# Shaping a minibinder against a response regulator receiver domain

The target is a protein from Winogradskyella that contains a response regulator receiver domain. The site takes in an exposed β-strand edge, the helices flanking it and a helical stretch near the C-terminus.

Target sequence: MKTSILLVDDDEDDRLFFQEAIEEINEDICFKSLNNGLEALEYLATCHTLPDAIFLDINMPIVDGHKCLEQLRSNINYDTIVVFMYSTSSVPQTITKLQEAGADFYIHKPISFNALKELIKRALDLLPRNTVENKQEKLFFITSENE

Starting sequence of the 94-residue minibinder: SHRFMIALEFPPLDVNGRRVEPLGVAILDLRERLIRADVDVQGKRFVFLARVVDGRVEVESVSGVNASVSELPPEVREEVRKKLEELKEFFPPQ

Predicted starting complex, target first:
């Protein structure tokens, strides 16, 4: 029923910032945050219901975001999870590598709280649960002209 | 999946003596070399569609969601165009 979002990020301030944005956007979101890729993989192996989306930081200790993504995409049971790479780093070579590894989107971390809320709202609109908008977004990128 | 999302944040702009603070989100399709930007201006939402051709960003259309495109201040339109041009750095060379 509720949209389920997992944030994996080793920075406590980033986790709190994201949680606050979620709380202001929609009370119907089930939100959980974890500290690193290993915690994420352990959580996914034992949870009853998979998240609809993971926001996955790249630079984390123990198991970084790239390695975590590879593990996620090696398990077909997790293919339903939309993966948003979520990083302050936006080097084109890194973006390409992660998308080839199976990330659905790459998000540049915003600085301001209002920008974060807008990004999260936009990301939620892209989830399969919001099929009408997802279909419109796909068709939109194919169609060249409006006004 | 070659999609990149980034917030579009603008300095405060002066439009007819009023302070305007636009806020937007761009989605870049790095493979198809397309940009869609949804920009909020004082509660009005505008959509910019652009294409990246060999180091330039060409805005192909601007439309309003809950407003007419004529309600988009020229100052804001130009600042959005400049921001979209900056996004070319995320696209691989053709």
């Amino acid at each position: 029923m509720k949209t389920s979002i997992l944030l994996v990020d080793d920075d406590e301030d980033d986790r709190l910032f994201f949680q606050e944005a979620i709380e202001e956007i929609n009370e119907d979101i089930c939100f959980k945050s974890l500290n690193n890729g290993l915690e994420a993989l352990e959580y996914l192996a034992t949870c009853h219901t998979l998240p609809d989306a993971i926001f996955l930081d790249i630079n984390m200790p123990i198991v970084d975001g790239h390695k975590c993504l590879e593990q996620l995409r090696s398990n077909i049971n997790y293919d339903t999870i939309v993966v948003f790479m979520y990083s302050t780093s936006s080097v084109p070579q890194t973006i390409t590598k992660l998308q080839e590894a199976g990330a659905d989107f790459y998000i540049h971390k915003p600085i301001s709280f209002n920008a974060l809320k807008e990004l999260i709202k936009r990301a939620l609109d892209l989830l399969p649960r919001n099929t009408v908008e997802n279909k419109q977004e796909k068709l939109f990128f194919i169609t060249s002209e409006n006004e | 999946s070659h999609r990149f999302m980034i917030a579009l944040e603008f300095p405060p702009l002066d439009v007819n003596g009023r302070r305007v603070e636009p806020l937007g989100v761009a989605i870049l399709d790095l493979r198809e070399r397309l940009i869609r930007a949804d920009v909020d201006v004082q509660g009005k939402r505008f959509v910019f569609l652009a294409r990246v051709v060999d180091g330039r960003v060409e805005v192909e259309s601007v439309s309003g969601v809950n407003a007419s495109v004529s309600e988009l201040p020229p100052e804001v339109r130009e600042e959005v165009r400049k921001k979209l041009e900056e996004l070319k750095e995320f696209f691989p060379p053709q």

All structures and binding effects here are computed, not measured. Each round mutates the best design so far and is compared with it.

## The binder's first strand

Round 1 makes Ile6→Met in the binder strand that pairs with the target's edge, where isoleucine packs against the target's His108. The variant is predicted to lose much of its affinity. No reliable pose emerges, perhaps because flexible methionine supports the strand less well than β-branched isoleucine.

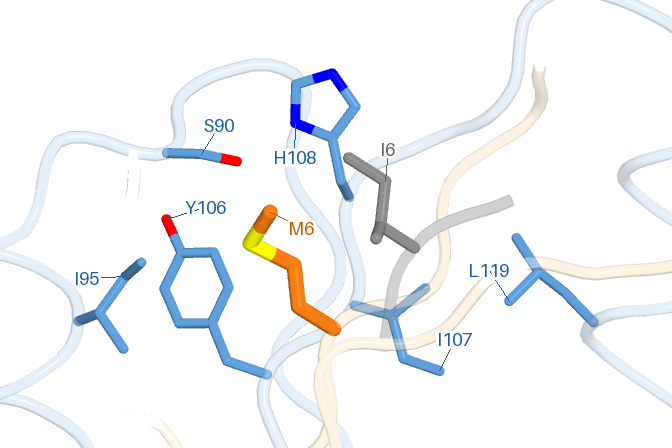
Ile6→Met overlaid on the earlier pose near the target's Tyr106 and His108, with the old side chain gray, the new one orange and target residues blue. Only one of the repeated predictions is pictured each time, with dashes for its possible hydrogen bonds; only those that persist from model to model count as bonds in the text.

Round 2 tests Arg3→Glu. The arginine lies against the target's Phe105 and Phe141 and makes backbone hydrogen bonds with Gln99 and Tyr106. The result is a far looser predicted binder than the best design so far. It cannot be placed with confidence; a shorter, negative side chain probably suits those aromatic rings poorly.

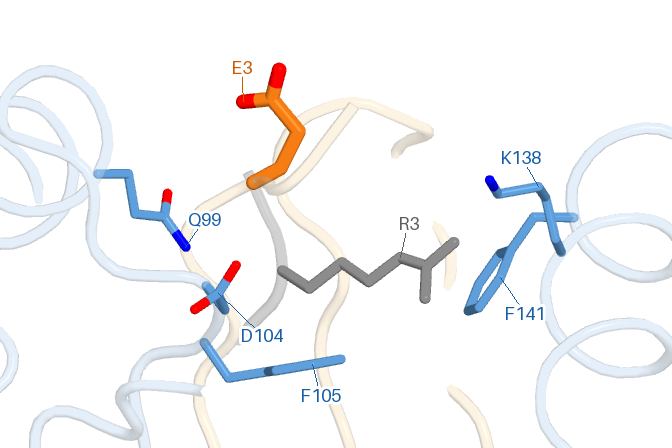
Arg3→Glu overlaid on the earlier pose, with the target's Gln99, Phe105 and Phe141.

Round 3 brings His2→Thr, just before the strand, where histidine only grazes the target's Gln99 and Glu100. The modelled binder holds the target more firmly, and the mutation is carried forward. Thr2 packs against the target's Gln99, Phe105 and Tyr106. The binder's Arg3 loses its hydrogen bond to Gln99, but its Met5 reaches the target's Phe84 and Leu126, and its Ile27 also reaches Leu126. The smaller residue may let the strand seat more closely.

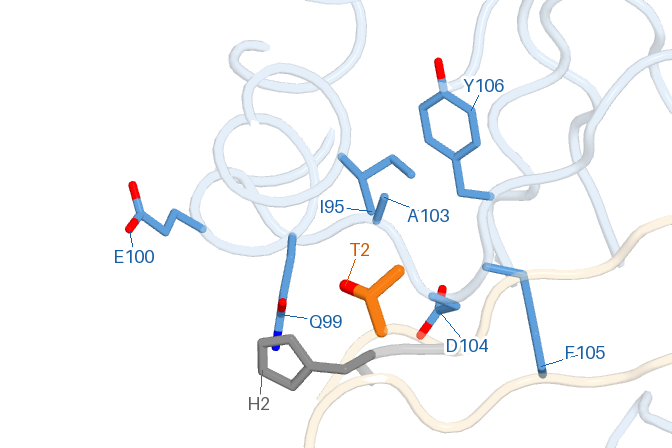
His2→Thr beside the target's Gln99, Phe105 and Tyr106.

## The helical face and the strand beside it

Round 4 combines Leu23→Glu and Arg36→Phe. The leucine rests on the target's Asn114, Ala115 and Glu118, the arginine on Phe141. Predicted binding is much reduced. The pose shifts, Phe36 finds no steady partner, and Glu23 sits against the target's Glu118. Charge repulsion is plausible, though the mutations' effects cannot be separated.

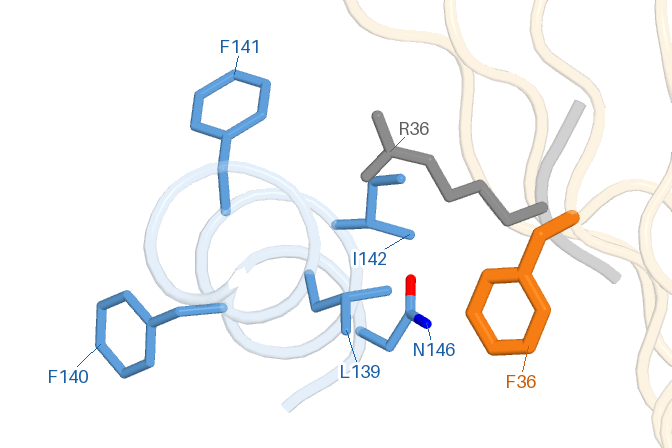
Arg36→Phe near the target's Phe140 and Phe141.

Round 5 pairs Met5→Arg with Glu9→Phe. Methionine sits among the target's Phe84, Phe105, Ile107, Arg122, Ala123 and Leu126, while glutamate hydrogen-bonds to Ser112 and touches Ala115. The variant loses predicted affinity heavily and has no dependable pose. Burying a charge in a mostly nonpolar pocket could be responsible, as could removing the hydrogen bond.

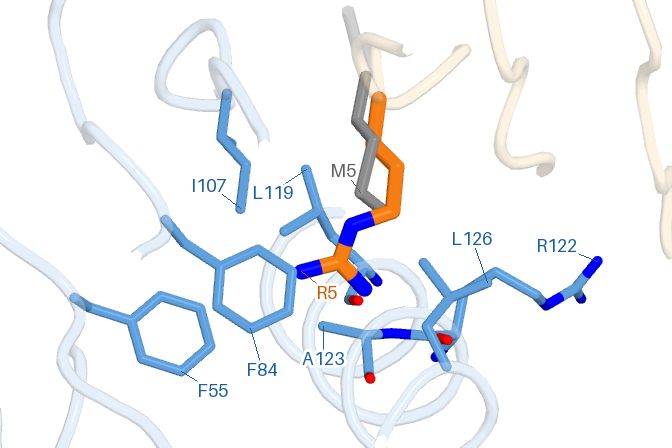
Met5→Arg overlaid on the earlier pose, among the target's Phe84, Ile107 and Leu126.

Round 6 tries Ile6→Ser, again at the contact with the target's His108. This binder is expected to be far looser than the best design so far. No convincing pose is found. With methionine also failing, isoleucine's branched, nonpolar shape seems to matter, possibly for the binder's own fold.

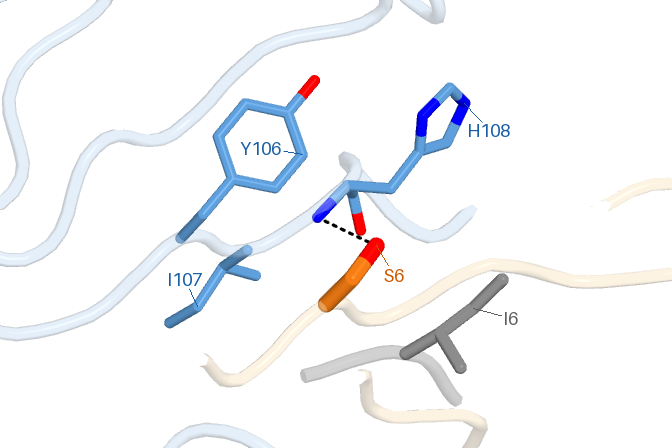
Ile6→Ser beside the target's Tyr106, Ile107 and His108.

## Facing the target's C-terminal stretch

Round 7 makes Asp29→Tyr, at a position currently without steady target contact. The modelled binder holds on about as firmly, and the mutation is not kept. Tyrosine finds no lasting partner either, so its ring apparently adds nothing.

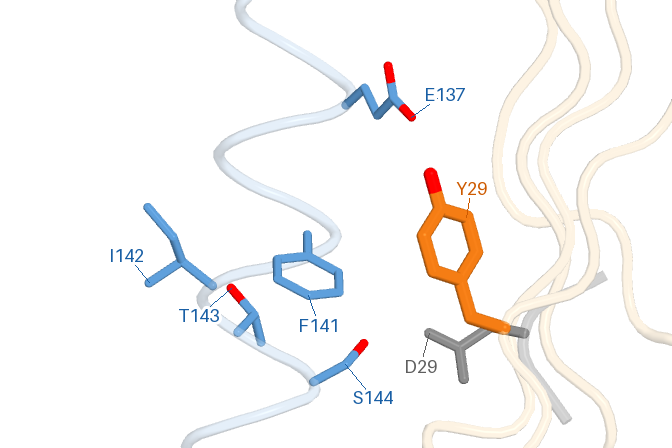
Asp29→Tyr near the target's Phe141, Thr143 and Ser144.

Round 8 joins Glu32→Pro, in a loop making no steady target contact, with Arg36→Phe, at the contact with the target's Phe141. Computed binding falls sharply. Pro32 stays clear, Phe36 meets the target's Phe140 in a shifted pose, and the binder's Ile27 leaves the target's Leu126. Proline may strain the loop or the rigid ring may fit badly; neither is tested alone.

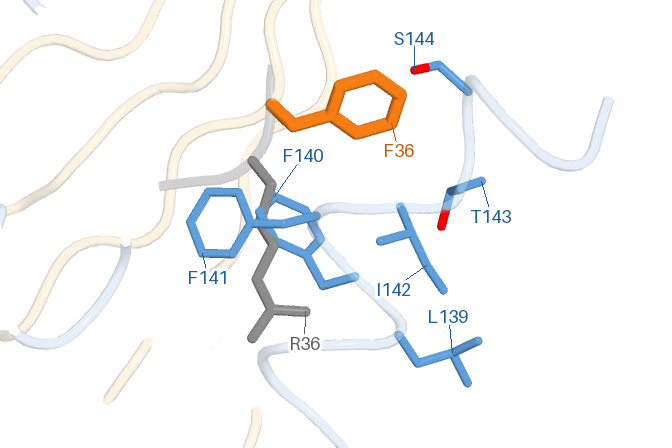
Arg36→Phe with the target's Phe140, Phe141 and Thr143.

Round 9 tries Asp29→Glu, lengthening a side chain that has no steady target partner. The variant shows a large predicted loss of affinity. Glu29 reaches the target's Phe140, but the pose moves: the binder's Phe4 gains contacts while its Thr2 and Arg3 leave the target's Phe105. The contacts do not explain why glutamate is disruptive where tyrosine is tolerated.

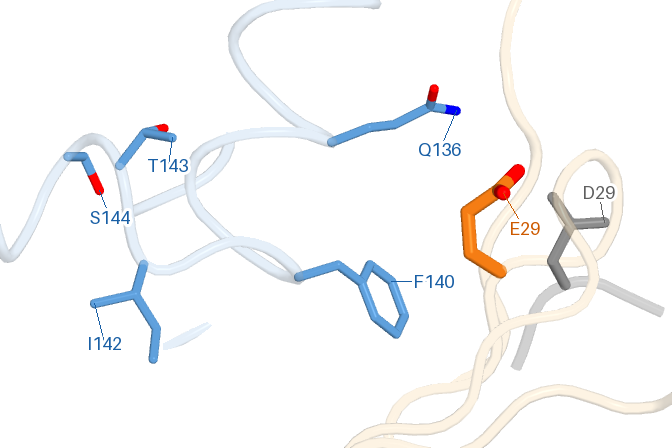
Asp29→Glu near the target's Phe140 and Ser144.

Round 10 combines Arg36→Met and Asp40→Gly. The arginine touches the target's Phe141, and the aspartate lies near the like-charged Glu118. The result is a tighter predicted binder than the best design so far, and both mutations are kept. Met36 spreads over the target's Glu137, Phe140 and Phe141, while Gly40 makes no steady contact. The binder's Ser1 now hydrogen-bonds to the backbone of the target's Ser144, its Ile27 gains Phe140, and its Thr2 trades Phe105 for Ile95. Flexible nonpolar packing, relief of repulsion, or both could account for the gain.

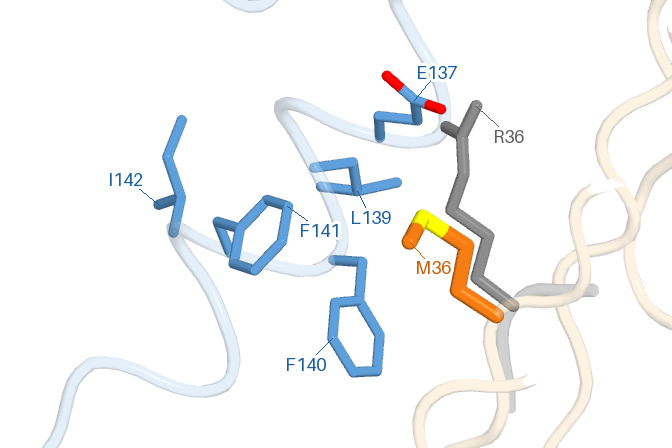
Arg36→Met against the target's Glu137, Phe140 and Phe141.

Round 11 makes Arg45→Glu and Ser61→Asn. The arginine forms a salt bridge with the target's Glu137, despite lying near Arg122; the serine just brushes Gln136. The modelled binder holds the target much less firmly. Neither new residue makes steady contact, the pose shifts, and the binder's Met5 and Ile27 lose some packing. The broken salt bridge is a likely contributor, though it is not isolated.

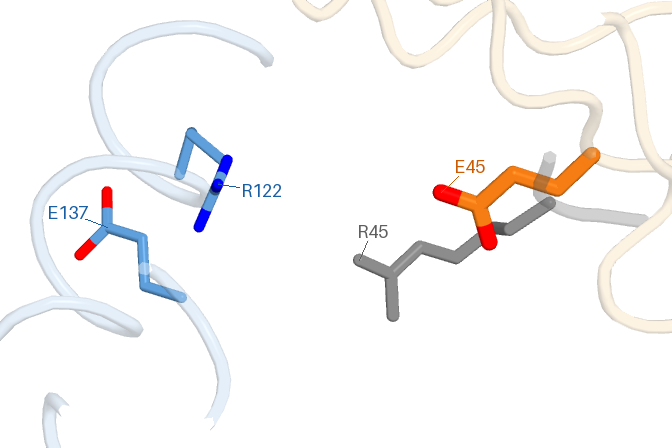
Arg45→Glu near the target's Arg122 and Glu137.

Round 12 tests Val47→Ser, where valine packs against the target's Asn134 and Glu137. Predicted binding drops steeply. Serine loses both contacts and the binder shifts, although its Glu9 gains hydrogen bonds to the target's backbone. Valine's bulk probably helps position this part of the sheet, even against polar partners.

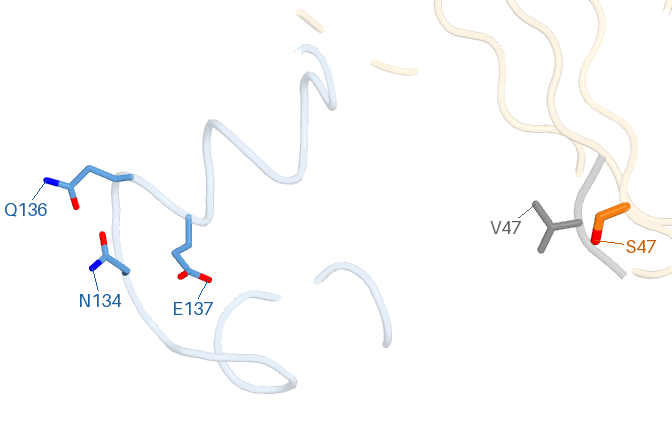
Val47→Ser beside the target's Asn134, Gln136 and Glu137.

## The central pocket and the rim

Round 13 makes Leu23→Gly, removing the side chain that covers the target's Asn114, Ala115 and Glu118. The variant is predicted to lose a great deal of affinity. Glycine makes no steady contact, and the binder's Ser1, Val47 and Leu49 also lose contacts. Leucine likely supplies both packing and strand rigidity.

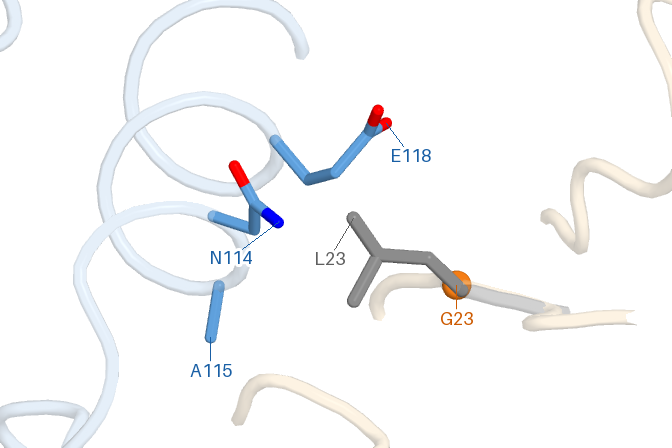
Leu23→Gly opposite the target's Asn114, Ala115 and Glu118.

Round 14 tries Met5→Ile in the pocket lined by the target's Phe84, Phe105, Ile107, Ala123 and Leu126. The result is about as tight a predicted binder as the best design so far, which keeps methionine. Ile5 preserves the backbone pairing and exchanges the target's Ala123 and Leu126 for Leu119, suggesting that the pocket accepts more than one nonpolar shape.

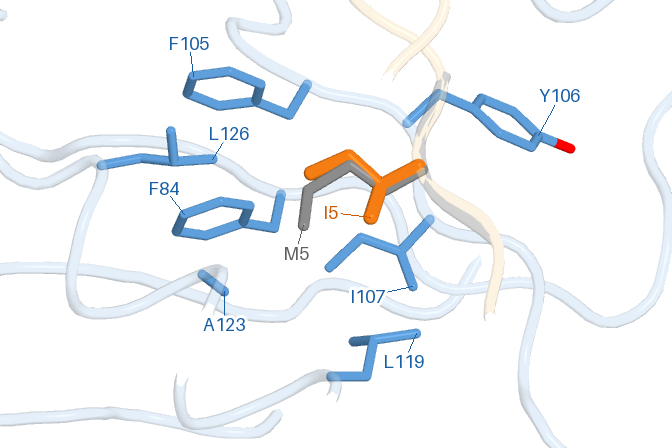
Met5→Ile among the target's Phe84, Ile107, Leu119 and Leu126.

Round 15 brings Leu34→His, where leucine leans on the target's Phe140 and Thr143. The modelled binder holds the target less firmly. Histidine keeps neither contact, the pose shifts, and the binder's Ile27 also leaves the target's Phe140. A polar ring is probably a poorer cover for this patch.

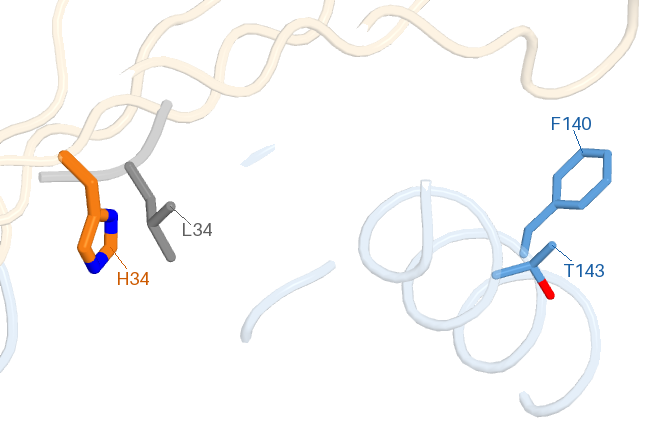
Leu34→His near the target's Phe140 and Thr143.

Round 16 makes Glu32→Asp in a loop that skims the target's Thr143 and Ser144. Predicted binding is essentially unchanged, and glutamate stays. Asp32 lies near the target's Glu147, but like charges at this edge seem to cost little.

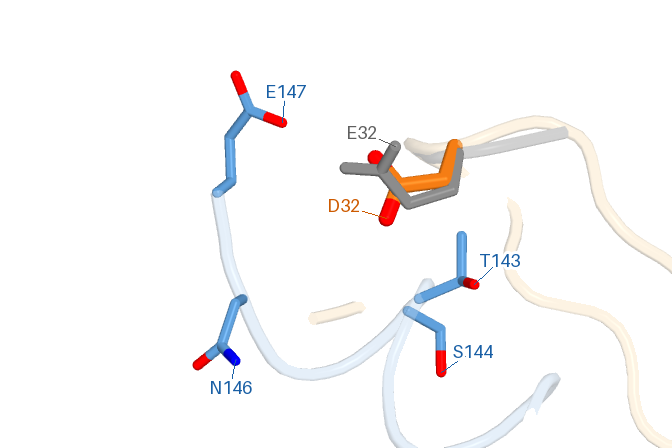
Glu32→Asp with the target's Thr143, Ser144 and Glu147.

Round 17 pairs Thr2→Gln with Met36→Asn. Threonine touches the target's Ile95 and Gln99, and methionine covers Glu137, Phe140 and Phe141. The variant loses much of its predicted affinity. In a shifted pose, Gln2 no longer touches the target's Ile95 and Asn36 loses Glu137. Either amide may be too polar to replace the earlier packing.

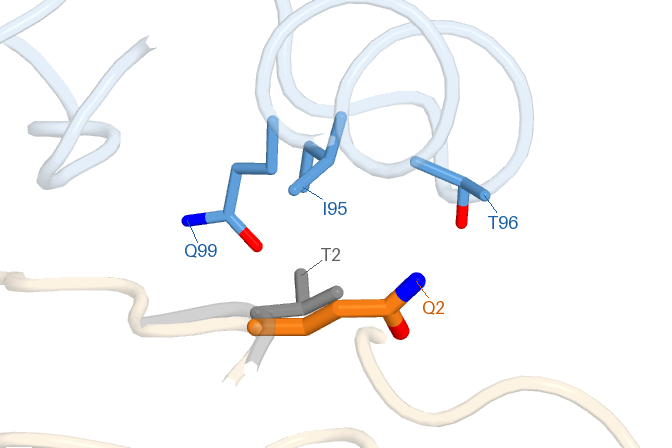
Thr2→Gln beside the target's Ile95, Thr96 and Gln99.

## The interface as a whole

The best design overall comes from round 10 and carries His2→Thr, Arg36→Met and Asp40→Gly. It is predicted to bind far better than the starting design, with a confidently modelled interface.

Final sequence: STRFMIALEFPPLDVNGRRVEPLGVAILDLRERLIMADVGVQGKRFVFLARVVDGRVEVESVSGVNASVSELPPEVREEVRKKLEELKEFFPPQ

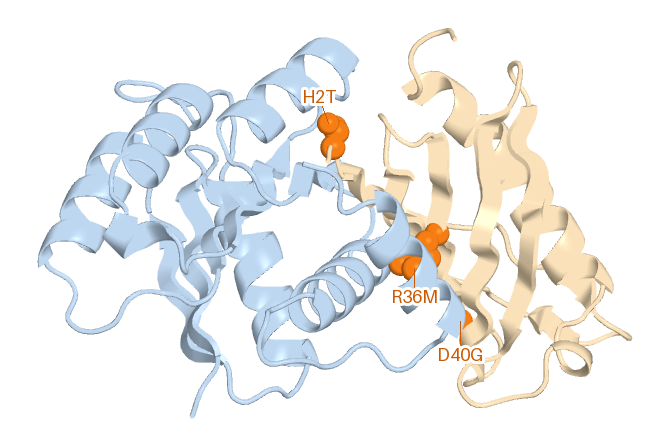
The final complex, with the target pale blue, the binder pale orange and side chains that differ from the start as orange spheres.

The predictions favor a binder strand paired with the target's Tyr106 and His108. Along it, they favor compact threonine at binder position 2, arginine at 3 against the target's Phe105 and Phe141, methionine or isoleucine in the pocket at 5, and isoleucine at 6.

Across the binder's sheet they favor aliphatic side chains: Leu23 on the target's Ala115 helix, Leu34 and Met36 around its Phe140, and Val47 against its Asn134 and Glu137. With less certainty, since these positions changed only in pairs, they favor keeping the binder's Arg45 salt bridge and leaving position 40 uncharged near the target's Glu118.

The models argue against trimming those packing side chains or making them polar, and against glutamate at binder position 3 or 29. Arginine at 5, glutamate at 23 and phenylalanine at 36 are also suspect, though each appears only alongside another mutation.